# A helical minibinder against a RelE/ParE family toxin

A tryptophan on a β-strand, flanked by an arginine and a histidine, marks the binding site on this type II toxin-antitoxin system RelE/ParE family toxin from an Acidimicrobiia bacterium. The binder is a 73-residue helical protein. All structures and binding effects described here are computed, not measured.

Target sequence: MMPRRRDRVAPPPRKGGWDCRYASNAAANSWGQFGASVPNNIRSAWELITADPRNRSKRQHPLRGRFATATVNGIQLPQWQYEVTGGGRIWYCIDDDKKTIWVTAVHPGHPKATE

Starting binder: RRPLTFEERYEEVKQEAFEVQHEALQALPGNPEVKRIKRELAVIFEGPPTRENLERLAEHRDRLREILREAAQ

Predicted complex (target, then binder):
């Protein structure tokens, strides 16, 4: 698909940053729905995750136990969580070989965000 | 290691409740008690870190763990 007049301009790749892709169609759909309800929060999450996926903070940490890894494209990768809102969270895997963040799940907060 | 502060304890229990809820929804997607707890947790997750909410988070976490144990037998 070639871009056309009035299309949303795609942001250029960040120097030194991570690519960010969906690990599944379900993750893509959930990202779109959650992002529409909290666009500023999900944009901030995307920027922080792609800048430093291993940053530890109140909102960002590796998952533990059975959730500590997930399989993406047949490869078992470390899985992390970013807390977007009080109840909303992004789960993502870190793929060092491809310098890619794979969004494995988007868990929305309260299903009905503000109007 | 030192005892957790209230805020640290709250975040720990909140995370535990979130994780077991996710597991329960995957294992038992049609279970009506799991569905009810999901609705209640959705409100608590967006609420303030009060002692009342900490107790509710822990109660729901424990109940979901019990439901999962029963389903595995």
């Amino acid at each position: 698909m070639m871009p056309r007049r009035r299309d949303r301009v795609a942001p250029p790749p960040r120097k030194g940053g991570w690519d960010c892709r969906y690990a599944s169609n379900a993750a893509a759909n959930s990202w779109g729905q959650f992002g529409a309800s909290v666009p500023n929060n999900i944009r901030s999450a995307w920027e922080l995750i792609t800048a430093d996926p291993r940053n530890r903070s109140k909102r960002q940490h590796p998952l533990r136990g059975r959730f500590a890894t997930a399989t993406v494209n047949g490869i078992q990768l470390p899985q992390w969580q970013y807390e977007v809102t009080g109840g909303g969270r992004i789960w993502y895997c870190i793929d060092d070989d491809k310098k890619t963040i794979w969004v494995t799940a988007v868990h929305p907060g309260h299903p009905k965000a503000t109007e | 290691r030192r005892p957790l502060t209230f805020e640290e304890r709250y975040e720990e229990v909140k995370q535990e409740a979130f994780e077991v809820q996710h597991e329960a929804l995957q294992a038992l997607p049609g279970n009506p008690e799991v569905k009810r707890i999901k609705r209640e947790l959705a409100v608590i997750f967006e609420g303030p870190p009060t002692r009342e909410n900490l107790e509710r988070l822990a109660e729901h976490r424990d109940r979901l763990r019990e439901i999962l144990r029963e389903a595995a037998q």

On the binder's helix 1, Phe18 and His22 meet that tryptophan, Trp91, while Lys14 and Glu23 form salt bridges with the target's Glu83 and Arg66. Helix 2 lies along the target loops containing Gly87 and His110. Each step makes one or more replacements in the working design, the best so far, and is judged against it.

## Helix 1 near Glu83 and helix 2 near His110

Step 1. Should Glu11Arg be made in helix 1, recognition of the target is predicted to improve. The binder's glutamate sits near the target's Glu83, so removing it probably relieves repulsion. Arginine approaches a like charge of its own, the target's Lys58, but also rests against that residue, which may offset the cost. Arg11 enters the working design.

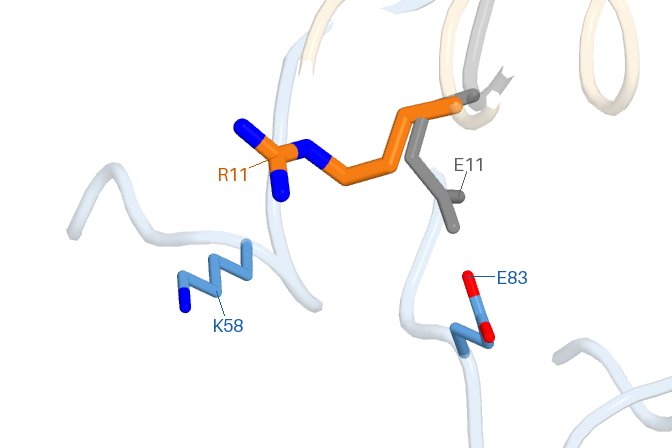
Glu11Arg with the target's Lys58 and Glu83; in the close-ups, old side chains are gray, new ones orange and target residues blue. Throughout, dashed lines are the polar contacts of just the one model drawn; the text counts only contacts that most of the models share.

Step 2. In silico, the affinity of the Lys38Arg and Ala42Leu variant is on par with the working design. Neither residue at position 38 of helix 2 makes a lasting target contact. Leu42 keeps alanine's contact with the target's His110 but loses Pro111, while the binder's Val43 now reaches His110. Neither replacement is kept.

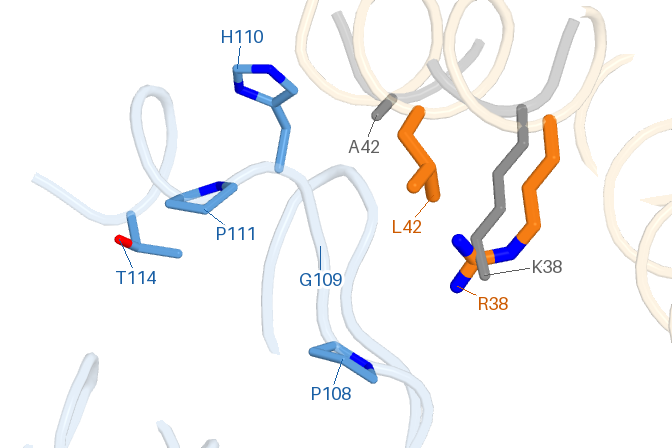
Lys38Arg and Ala42Leu with target residues Pro108 to Pro111 and Thr114.

## The binding face of helix 1

Step 3. Phe18Glu with His22Lys may render the binder far less potent, and no reliable complex is predicted. Both original rings lie against the target's Trp91 and His107, with Phe18 also meeting Arg89 and His22 meeting Phe67. Flexible, charged chains probably cover this aromatic surface poorly, although their separate effects are unresolved. Both rings stay.

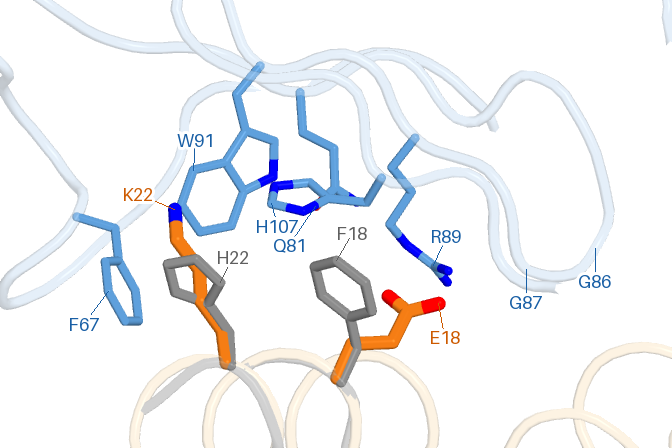
Phe18Glu and His22Lys, overlaid on the working design's pose, with the target's Phe67, Arg89, Trp91 and His107.

Step 4. Introducing Glu19Asp greatly lowers predicted affinity and leaves the binding mode uncertain. Glu19 leans on the target's Phe67. Aspartate keeps the charge but is one methylene shorter and less suited to a helix, so reach or helix stability may matter. Glutamate is retained.

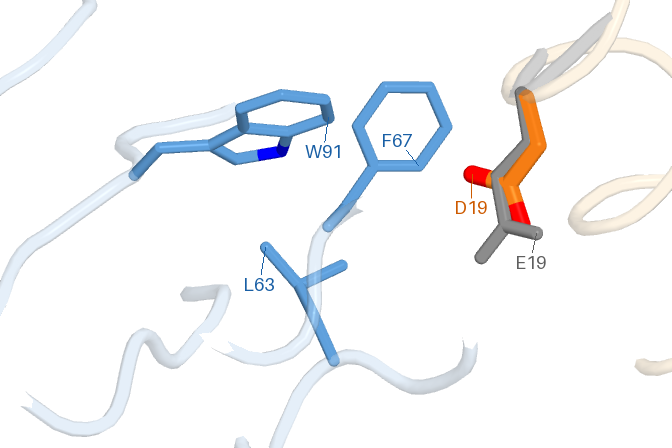
Glu19Asp, overlaid on the working design's pose, with the target's Leu63, Phe67 and Trp91.

Step 5. Glu23Leu is expected to weaken binding sharply, with no dependable placement on the target. The binder's Glu23 both lies along Arg66 and pairs with its charge. Leucine offers a nonpolar surface but cannot form the salt bridge, a likely reason for the loss. It is discarded.

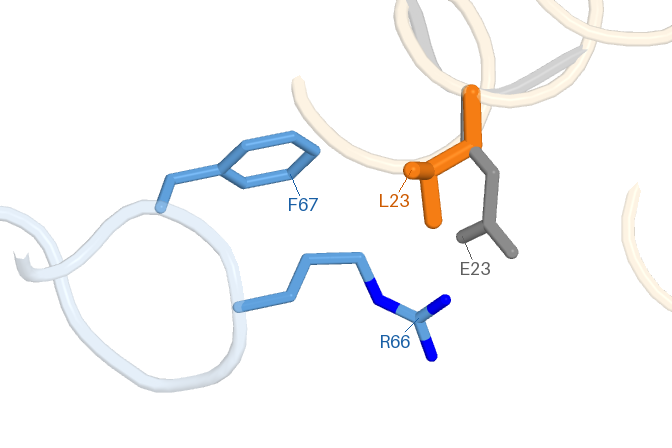
Glu23Leu, overlaid on the working design's pose, with the target's Arg66 and Phe67.

## The aromatic side chains of both helices

Step 6. Should Phe45Ile be made in helix 2, predicted recognition deteriorates severely. Phe45 rests on the target's Gly87, whose lack of a side chain lets a flat ring approach the backbone. The branched isoleucine presumably cannot reproduce that fit, and the variant has no well-defined pose. Phe45 stays.

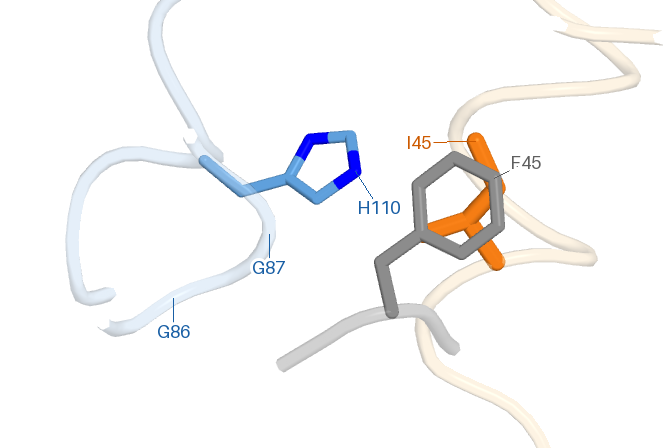
Phe45Ile with the target's Gly86, Gly87 and His110.

Step 7. In silico, the Phe18Leu variant's affinity falls far below that of the working design, and its position on the target is unresolved. Leucine is hydrophobic but lacks the broad face that the binder's Phe18 presents to Arg89, Trp91 and His107. Hydrophobicity alone appears insufficient, and leucine is dropped.

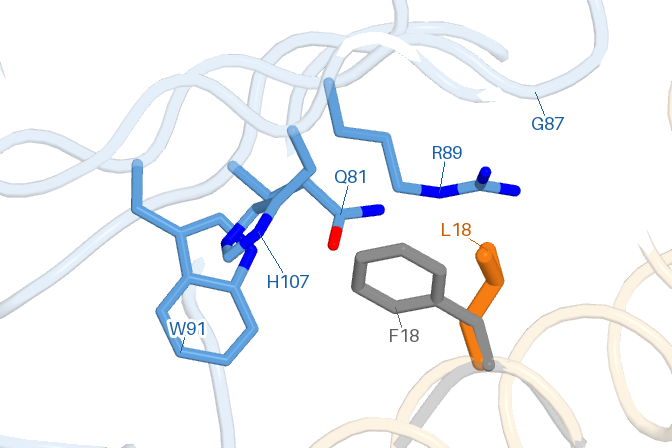
Phe18Leu, overlaid on the working design's pose, with the target's Arg89, Trp91 and His107.

Step 8. Phe18Tyr with Lys38Leu may render the binder less potent in the model. Tyr18 preserves the contacts with the target's Arg89, Trp91 and His107, Leu38 makes no lasting contact, and the binder's Arg39 gains one with Pro111. These contacts do not explain the decline. The pair is set aside.

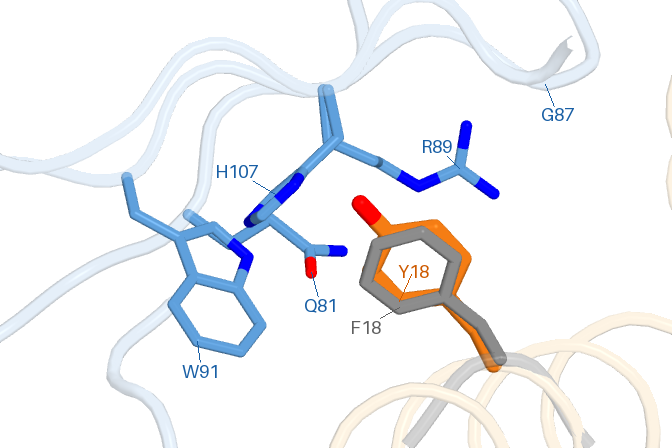
Phe18Tyr with the target's Gln81, Arg89, Trp91 and His107.

Step 9. Introducing Phe45Gln lowers computed affinity steeply, and no convincing complex emerges. A flexible, polar side chain replaces the ring over the target's Gly87. Since nonpolar isoleucine also fares poorly, the missing ring is a likelier cause than polarity alone. The working design is unchanged.

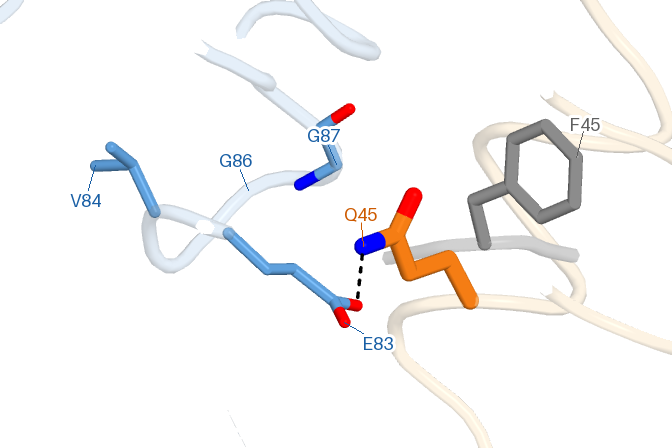
Phe45Gln with the target's Glu83, Val84, Gly86 and Gly87.

## Contacts across the two helices

Step 10. Glu19Asp with Glu46Ala is expected to weaken binding greatly, leaving no trustworthy pose. The binder's Glu46 touches the target's Gly86 and hydrogen-bonds to the Gly87 backbone, a bond that alanine's side chain cannot make. Asp19 alone already causes a large predicted loss, so the value of Glu46 remains unknown. Both glutamates stay.

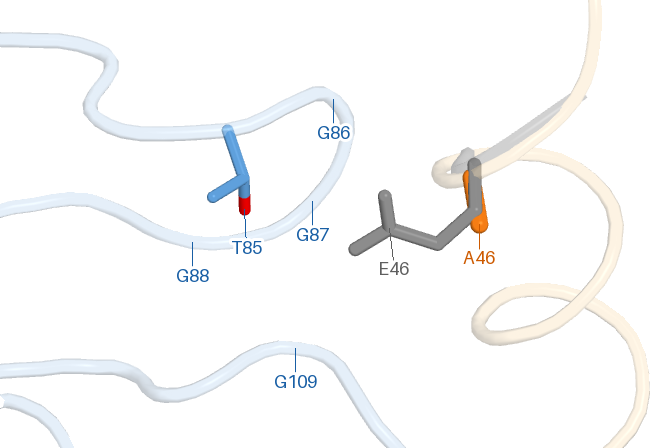
Glu46Ala, overlaid on the working design's pose, with target residues Thr85 to Gly88 and Gly109.

Step 11. Should Lys38Leu be made alone, predicted recognition continues essentially unaltered. Leucine only grazes the target's Pro111 and Thr114, while the binder's Glu23 picks up Phe67. The replacement is not kept, but it points to Tyr18 as the liability in step 8, perhaps because its hydroxyl is poorly accommodated.

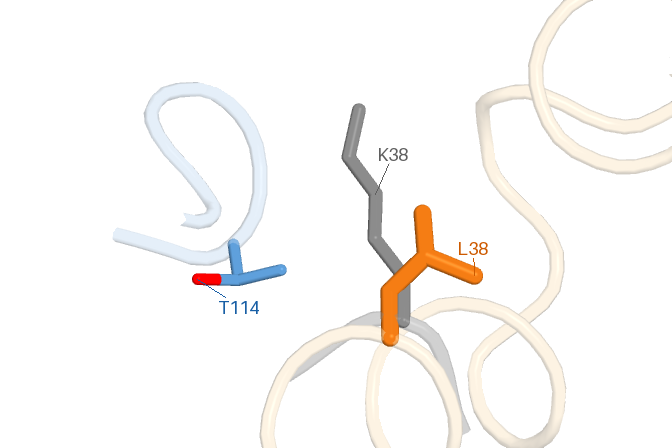
Lys38Leu with the target's Thr114.

Step 12. In silico, the Phe18Arg variant's affinity declines drastically, and the binder has no settled position. Arginine can stack on aromatic rings, but here it would replace the ring against Trp91 and His107 with a positive charge beside the target's Arg89. Both changes are plausibly unfavorable, so Phe18 remains.

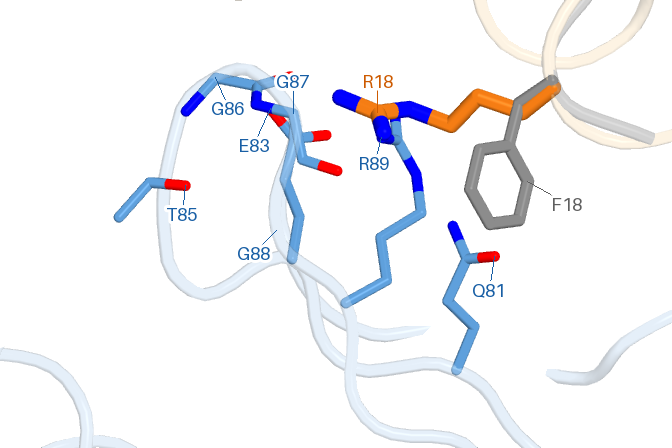
Phe18Arg, overlaid on the working design's pose, with the target's Gln81, Glu83 and Arg89.

Step 13. Lys14Tyr with Phe45Ser may render the binder much less potent, as no credible complex is predicted. Although close to the target's Arg89, Lys14 pairs with Glu83 and hydrogen-bonds to the Gly86 backbone. Tyrosine forfeits the salt bridge, and serine removes the ring over Gly87. Either could be responsible, and neither is adopted.

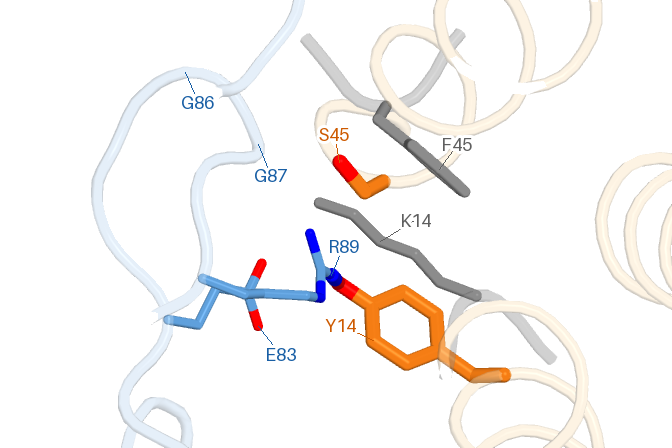
Lys14Tyr and Phe45Ser with the target's Glu83, Gly86, Gly87 and Arg89.

Step 14. Introducing Glu19Ser with Phe45Lys greatly lowers modelled affinity and leaves the pose undetermined. Serine is probably too short to lean on the target's Phe67, and lysine offers no flat face to Gly87. Both positions have already proved sensitive, so the loss cannot be assigned to one. The pair is dropped.

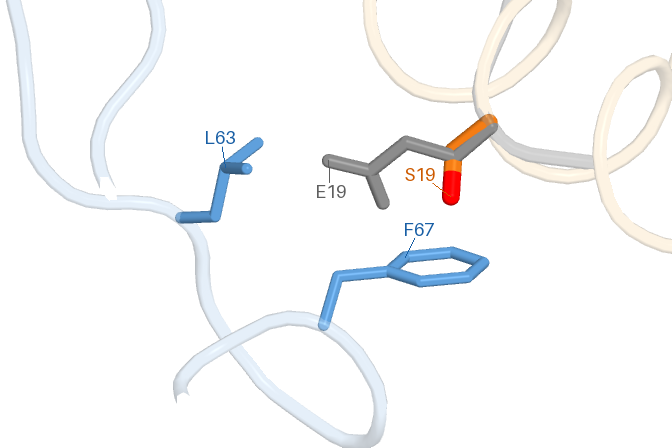
Glu19Ser, overlaid on the working design's pose, with the target's Leu63 and Phe67.

Step 15. Glu23Ala is expected to weaken binding severely, with no reliable docking. Alanine suits a helix but cannot pair with the target's Arg66. With small alanine and larger leucine faring alike, the carboxylate appears to be what matters. Glu23 is retained.

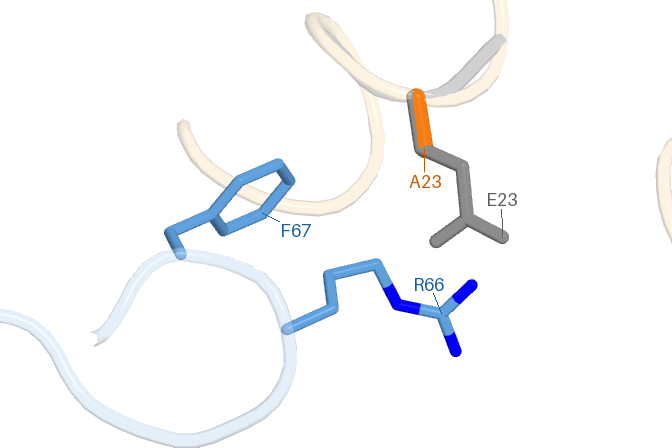
Glu23Ala, overlaid on the working design's pose, with the target's Arg66 and Phe67.

Step 16. Should Glu19Phe and Lys38Glu be made, predicted recognition deteriorates sharply and the complex becomes ill-defined. A ring at position 19 could in principle stack on the target's Phe67, but may not fit where glutamate does. The charge reversal at position 38, which has no lasting contact to lose, could also contribute. Neither is carried forward.

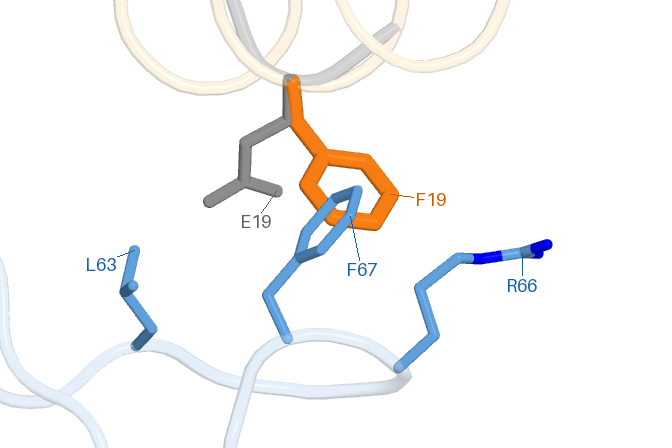
Glu19Phe, overlaid on the working design's pose, with the target's Leu63, Arg66 and Phe67.

## Helix 2 and the target loops

Step 17. In silico, the Lys38Tyr variant's affinity improves greatly over the working design. Where lysine makes no lasting contact, tyrosine lies against the target's Gly109, His110 and Pro111 and hydrogen-bonds to the His110 backbone. A broad ring with a polar tip seems to engage this loop as leucine and arginine do not. Elsewhere, the binder's Glu23 gains contact with Phe67, and Glu46 adds a hydrogen bond to the Gly86 backbone. Tyr38 joins the working design.

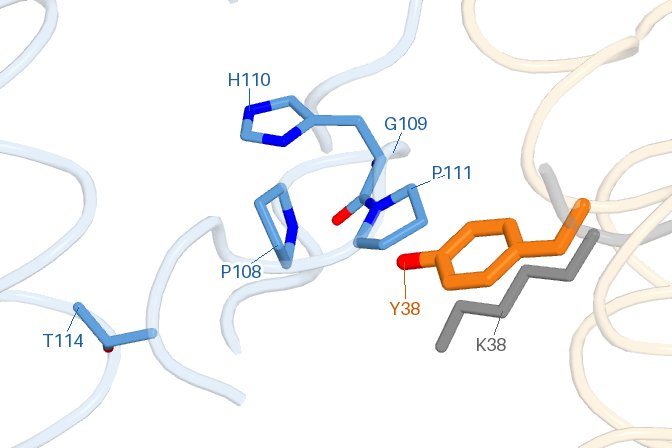
Lys38Tyr with target residues Pro108 to Pro111 and Thr114.

Step 18. Phe45Tyr with Glu55Ala may render the binder more potent, according to the prediction. Tyr45 keeps a ring on the target's Gly87 and also reaches Gly109, spanning the two loops. Position 55, in helix 3, has no lasting target contact before or after. The added reach is a plausible explanation, but neither replacement is tested alone. Both are kept.

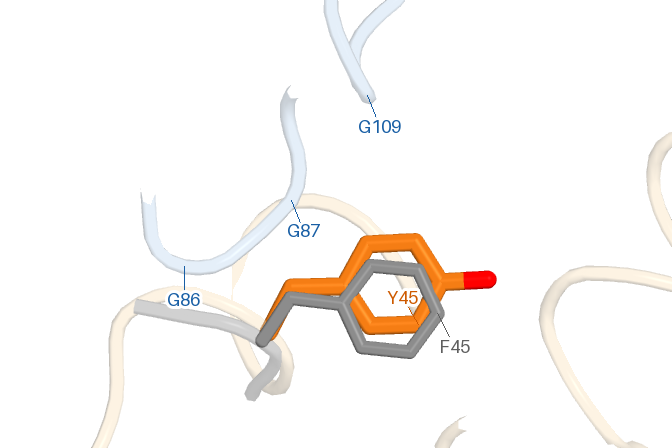
Phe45Tyr with the target's Gly86, Gly87 and Gly109.

## The complete interface

The best design overall carries Glu11Arg, Lys38Tyr, Phe45Tyr and Glu55Ala. Its interface is modelled with confidence, and it is predicted to bind far better than the starting binder.

Final binder: RRPLTFEERYREVKQEAFEVQHEALQALPGNPEVKRIYRELAVIYEGPPTRENLARLAEHRDRLREILREAAQ

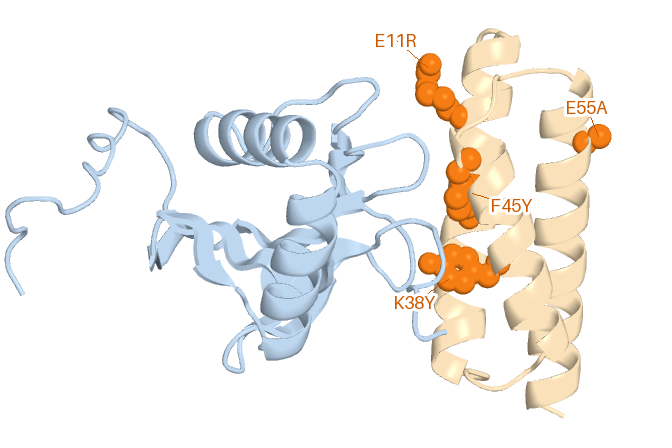
The final complex, with the target in pale blue, the binder in pale orange and side chains that differ from the start as orange spheres.

On helix 1, the predictions favor phenylalanine at position 18 against the target's Arg89, Trp91 and His107, and glutamates at 19 and 23 against Phe67 and Arg66. At position 11, near the target's Glu83, arginine is preferred to glutamate. The binder's Lys14, Gln15, His22 and Glu46 supply further contacts, including a hydrogen bond from Gln15 to the target's Gln81, but their individual importance is untested.

On helix 2, the predictions favor aromatic rings against the target's loops: tyrosine at 38 on Gly109 to Pro111, and tyrosine or phenylalanine at 45 over Gly87. They argue against nonaromatic side chains at 18 or 45, shortening Glu19, removing the charge of Glu23 and, less directly, adding a hydroxyl to Phe18.